The surface that this nanobody covers on its target, a VOC domain-containing protein, combines a patch of methionine, phenylalanine and valine side chains with several glutamates along its rim.

The target sequence is: MKFICPLIVVDDIEASKKFYTKILGQEITMDFGANVTFAESFAIQSKSSWTGFVDKPASDIRYQGNDAELYFEEEEFDVFVERLKTYEVKYVHPVIEHAWGQRVVRFYDPDMHIIEVGESMMNVCRRFHAEGMTVEEIVTRTMFPKEVVTMFLEEE

The starting nanobody is: QVQLVESGGGVVQAGGSLRLSCAASGSISHSVFLAWYRQAPGNVRRLVAAISSRRGKKNYEDSVRGRFTISRDNAENTVSLQMNSLKPEDTAIYYCNVIRLFPHYGGYSESWGQGTQVTVSS

Residues are numbered sequentially along each chain, without an antibody numbering scheme. All structures and outcomes below are computed from predicted interfaces, and none is measured. Every substitution is in the nanobody, and each variant is compared with the baseline, the best design up to that point.

The first variant, G107R, replaces a CDR3 glycine that only grazes target F144. It is favored by the calculation and becomes the baseline. The arginine is just as marginal to F144, so the contacts do not explain the gain.

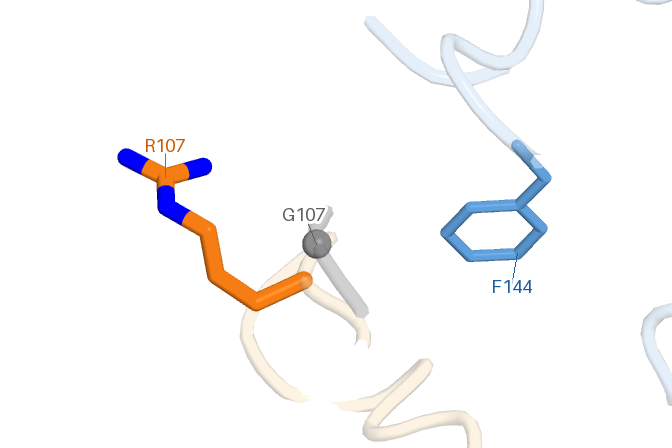
G107R beside target F144, with the old side chain in gray, the new one in orange and target residues in blue. Here and below, any dashes link polar atoms that lie close in one sampled model; the text follows the consensus of the predictions, so the two can differ.

F33H, R55H and P103M come together. F33, in CDR1, rests on target E147, V148 and M151, while R55, in CDR2, skims target E155 and E156. P103, in CDR3, lies against target M121 and hydrogen-bonds through its backbone to target W100. The variant ranks far lower, and no reliable binding mode emerges. Losing the proline's rigidity or the phenylalanine's nonpolar ring could be responsible, but the effects cannot be separated.

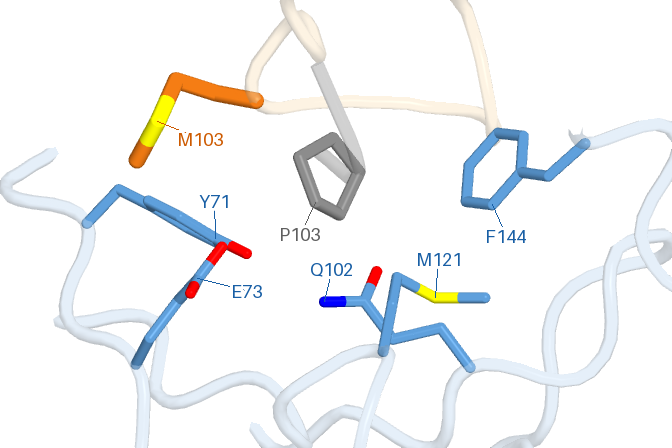
P103M, with the variant laid onto the earlier design's pose, near target Y71, E73, Q102, M121 and F144.

The next variant combines N59L in CDR2 with L101I and Y105I in CDR3. N59 brushes target M151 and Y105 brushes target W100, whereas L101 sits among target M121, F144, V148 and F152. The combination is predicted to boost binding, and all three substitutions are carried forward. I101 keeps M121, F144 and F152 but leaves V148, I105 stays peripheral, and L59 has no consistent partner. Isoleucine may fit the hydrophobic patch better, although no variant isolates it.

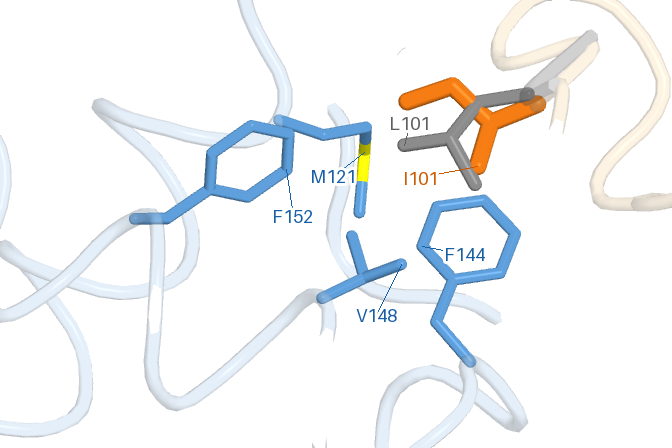
L101I among target M121, F144, V148 and F152.

F33L, S52R and Y108H alter all three CDRs. F33 now lies on target E147 and M151, S52 touches M151 and hydrogen-bonds to target E155, and Y108 rests on target P145. The result is inferior by the score. R52 forms a salt bridge with target E154, and H108 a hydrogen bond to the backbone of target M143. However, L33 loses E147, and the nanobody's R55 and K57 lose their packing on E155 and backbone bond to E154, respectively. The long arginine may displace its CDR2 neighbours, offsetting the new polar contacts.

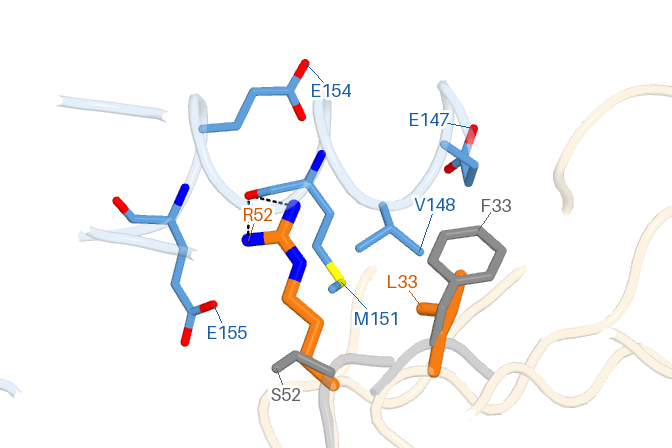
S52R and F33L near target E147, V148, M151, E154 and E155.

G56D places an acid in CDR2, where the glycine scarcely reaches target E155. The ranking is essentially unchanged, and the baseline stands. D56 makes no persistent contact with the target, which may be why its negative charge is tolerated near the glutamates.

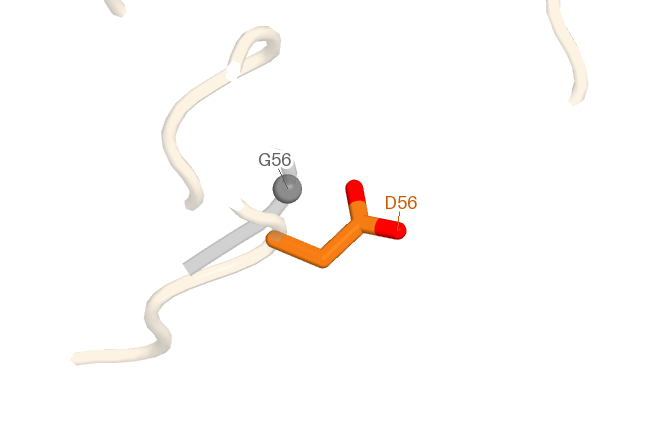
G56D, with no target residue close enough to be drawn.

In the variant carrying L59N, R107E and Y108W, the outgoing L59 has no regular partner, R107 grazes target F144 and Y108 lies on target P145. The calculation shows no clear preference, so none is adopted. W108 retains P145 and adds a hydrogen bond to the backbone of target M143, while N59 and E107 remain at the margins. Since reversing the charge at 107 has no net cost here, the earlier benefit of arginine probably does not depend on its charge.

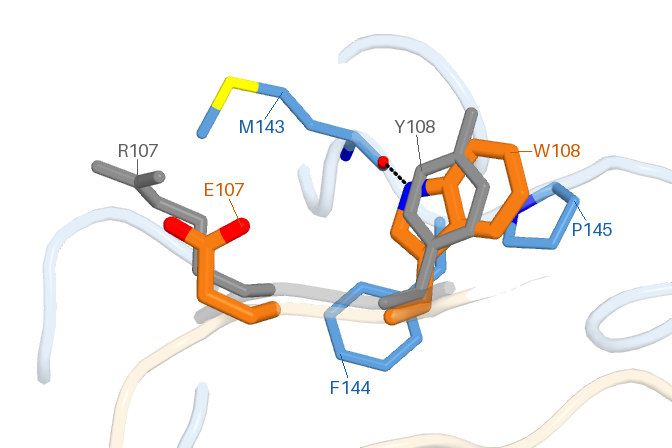
Y108W and R107E beside target M143, F144 and P145.

K57V shortens a CDR2 lysine that lies along target E154 and E155 and hydrogen-bonds to the E154 backbone. This variant ranks level with the baseline and is set aside. Valine keeps only the E155 contact, suggesting that the lysine's charge and hydrogen bond contribute little overall.

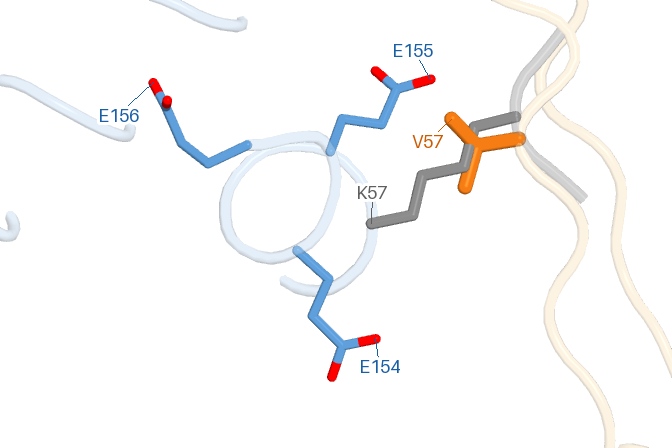
K57V beside target E154, E155 and E156.

P103Y and R107F bring aromatic rings into CDR3, replacing the proline that meets target W100 and M121 and the arginine at the edge of target F144. The pair is strongly disfavored by the calculation, which cannot place the nanobody with confidence. Both variants that remove P103 behave this way, hinting that the proline shapes the loop for its backbone bond to W100, though each carries other changes.

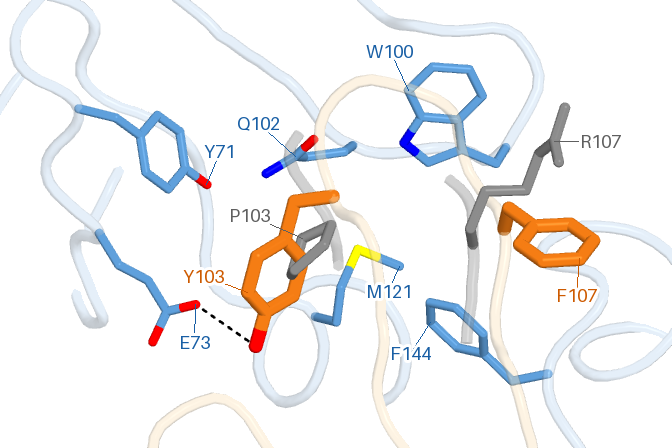
P103Y and R107F with target Y71, E73, W100, Q102, M121 and F144.

G106R and Y108F also fall in CDR3, where G106 lightly touches target W100 and F144 and Y108 covers target P145. Together they are predicted to destabilize the complex severely, leaving no dependable model of the interface. Phenylalanine removes only a hydroxyl, and histidine and tryptophan both preserve the P145 contact, so G106R is the likelier cause. The loop may need glycine's small size or backbone freedom.

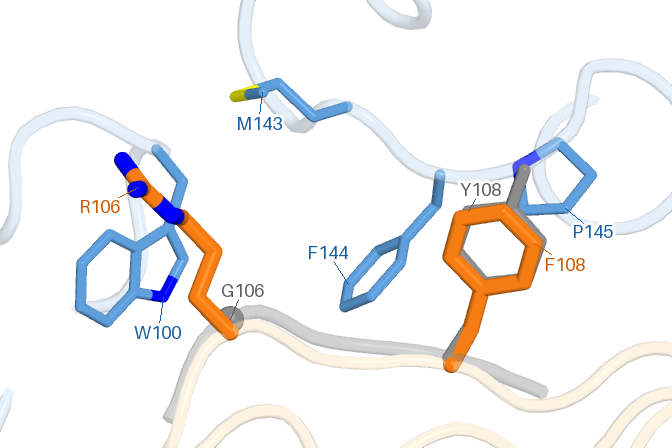
Y108F and G106R with target W100, M143, F144 and P145.

R54Y removes a CDR2 arginine that forms salt bridges with target E73 and E75. Predicted binding stays about the same, and the arginine is retained. The tyrosine settles instead against target M122 and F152, apparently trading ionic contacts for nonpolar ones of similar worth.

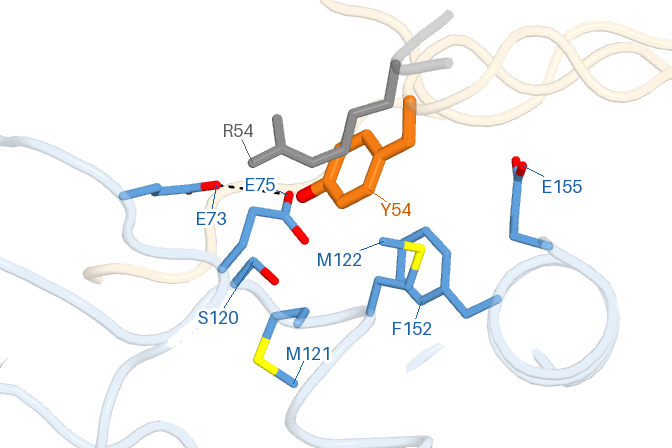
R54Y near target E73, E75, M122 and F152.

I101T is paired with R107K. I101 is lodged against target M121, F144 and F152, while R107 only skirts F144. This variant ranks lower. T101 holds F144 alone and K107 stays peripheral, although the nanobody's F33 regains target V148. The likely explanation is that a smaller, polar side chain at 101 leaves the hydrophobic patch poorly filled.

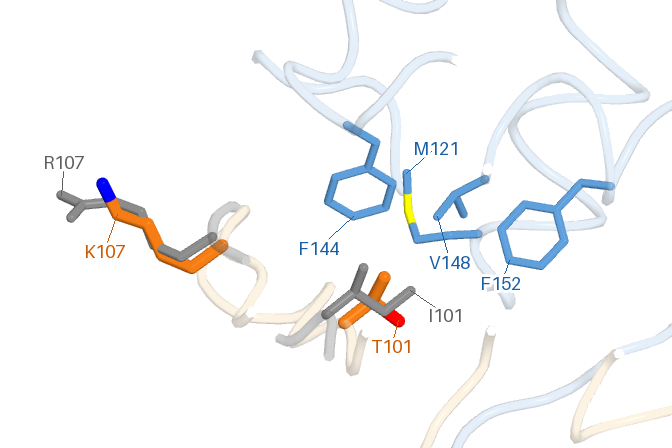
I101T and R107K with target M121, F144, V148 and F152.

G56D and K57V now appear together, replacing the glycine near target E155 and the lysine that meets target E154 and E155. The pair is predicted to stabilize the complex and enters the baseline. V57 lies against target M151, E154 and E156, while D56 just reaches E156. The nanobody's R55 now leans on target M122 and hydrogen-bonds to the backbones of M151 and E154. In exchange, its S52 loses M151 and E155, and its R54 loses the bridge to target E75. Neither substitution helps alone, so they appear to cooperate in reseating CDR2.

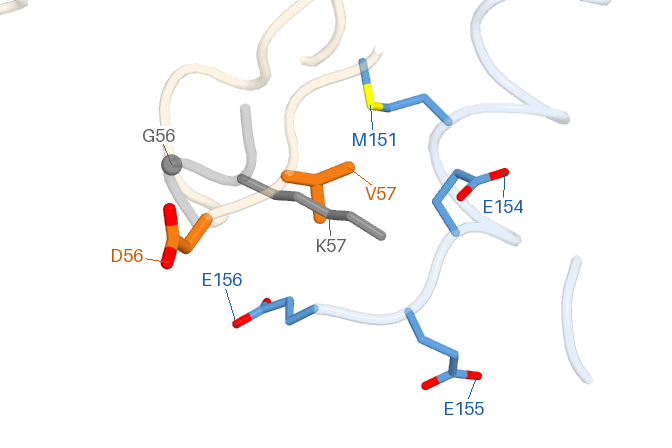
K57V and G56D beside target M151, E154, E155 and E156.

V57K and R107L follow, removing the valine that contacts target M151, E154 and E156 and the arginine bordering target F144. They are predicted to diminish binding. K57 meets only target E155, and L107 remains marginal. The nanobody's S52 returns to M151, while its R55 loses its backbone hydrogen bonds. This partial return to the earlier arrangement suggests that valine supports the new CDR2 position, though R107L may share in the loss.

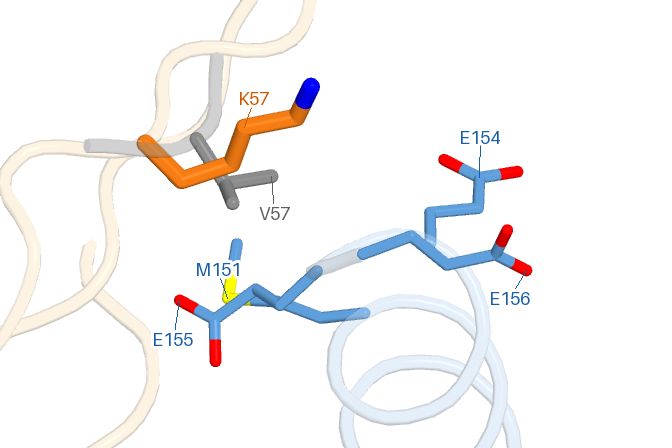
V57K beside target M151, E154, E155 and E156.

R55W and L59R both lie in CDR2. Besides its M122 contact and backbone bonds, R55 forms a salt bridge with target E156, despite being close to the like charge of target R126. L59 now rests on target M151 and E154. The variant is disfavored by the calculation. W55 keeps only M122, and the nanobody's V57 loses M151, E154 and E156. Salt bridges gained from R59 to E154, and from the nanobody's R54 to target E73 and E75, seem unable to compensate for the disrupted network.

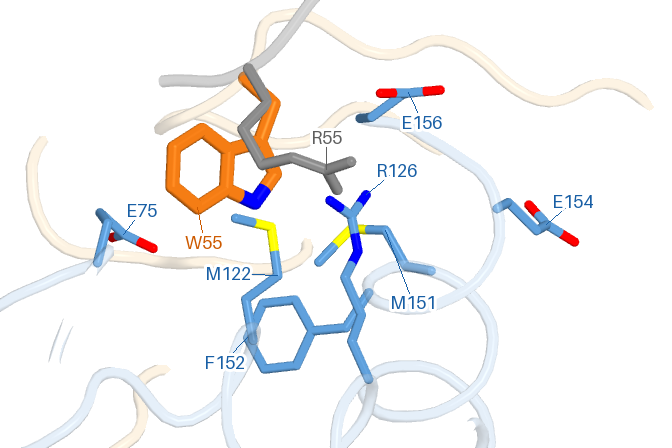
R55W with target M122, R126, M151, F152, E154 and E156.

F33H and H104Y replace the CDR1 ring lying on target E147 and M151 and a CDR3 histidine lying on target Y71. By the score, this variant is inferior. Y104 preserves the Y71 contact and the nanobody's I101 gains target V148, but H33 loses M151, and the nanobody's R55 loses its backbone bonds and its packing on target E156. A polar ring may be a poorer partner for methionine, although the share of H104Y is unknown.

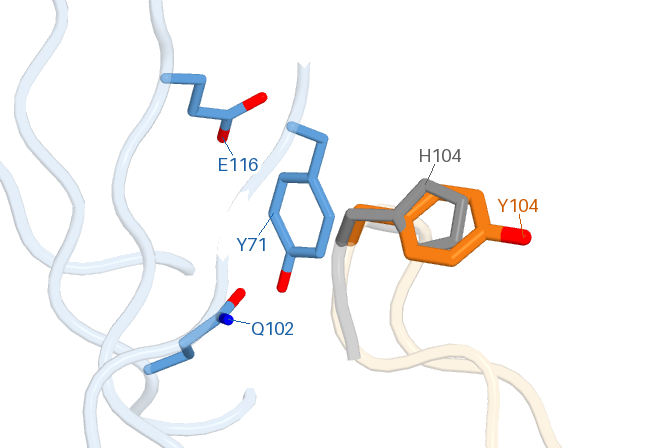
H104Y near target Y71, Q102 and E116.

R55L and G106V replace the arginine engaging target M122, M151, E154 and E156 and the glycine next to target W100 and F144. The variant ranks much lower, with no trustworthy docked arrangement. Leucine cannot supply arginine's polar bonds, and valine may crowd or strain CDR3, so either could be the cause.

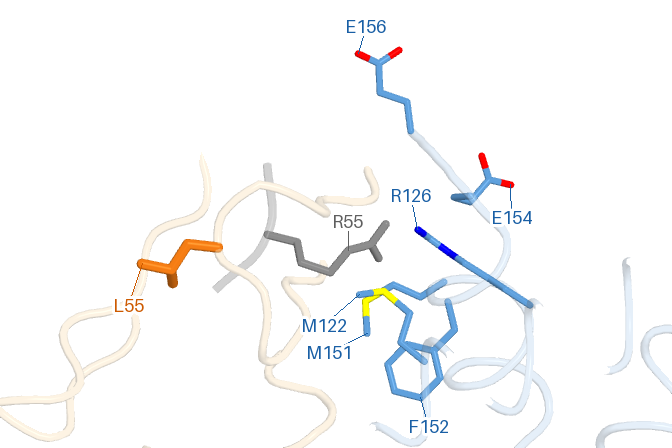
R55L with target M122, R126, M151, F152, E154 and E156.

The best design overall carries G56D, K57V, N59L, L101I, Y105I and G107R. It ranks far higher than the starting nanobody, and its interface is predicted with confidence.

Its sequence is: QVQLVESGGGVVQAGGSLRLSCAASGSISHSVFLAWYRQAPGNVRRLVAAISSRRDVKLYEDSVRGRFTISRDNAENTVSLQMNSLKPEDTAIYYCNVIRIFPHIGRYSESWGQGTQVTVSS

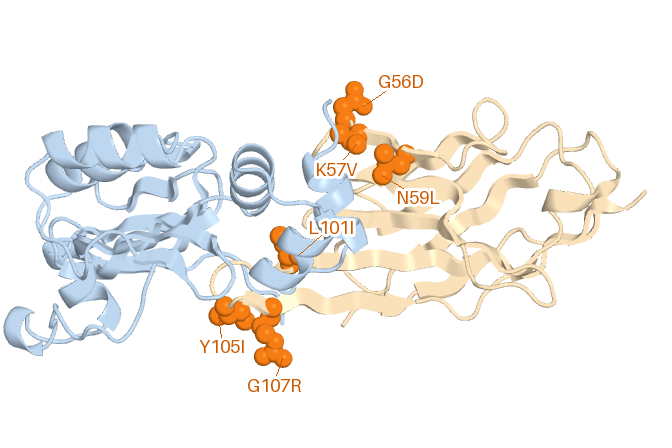
The whole final complex, with the target in pale blue, the nanobody in pale orange and the side chains that differ from the start as orange spheres.

Against this target, the predictions favor nonpolar cover for the central patch. The nanobody supplies I101 for target M121, F144 and F152, F33 for target E147 and M151, and an aromatic at 108 for target P145. Its V32 and I99, never varied, cover target V148. Along the target's acidic C-terminal end, the favored arrangement is an arginine at nanobody position 55, bonded to the target backbone and E156, supported by D56 and V57 together. The calculations argue against polar replacements at nanobody positions 33 and 101, and against expecting a gain from extra salt bridges that disturb CDR2. They also favor keeping the nanobody's P103 and G106, since every variant altering either loses a reliable binding mode, although neither position is changed alone.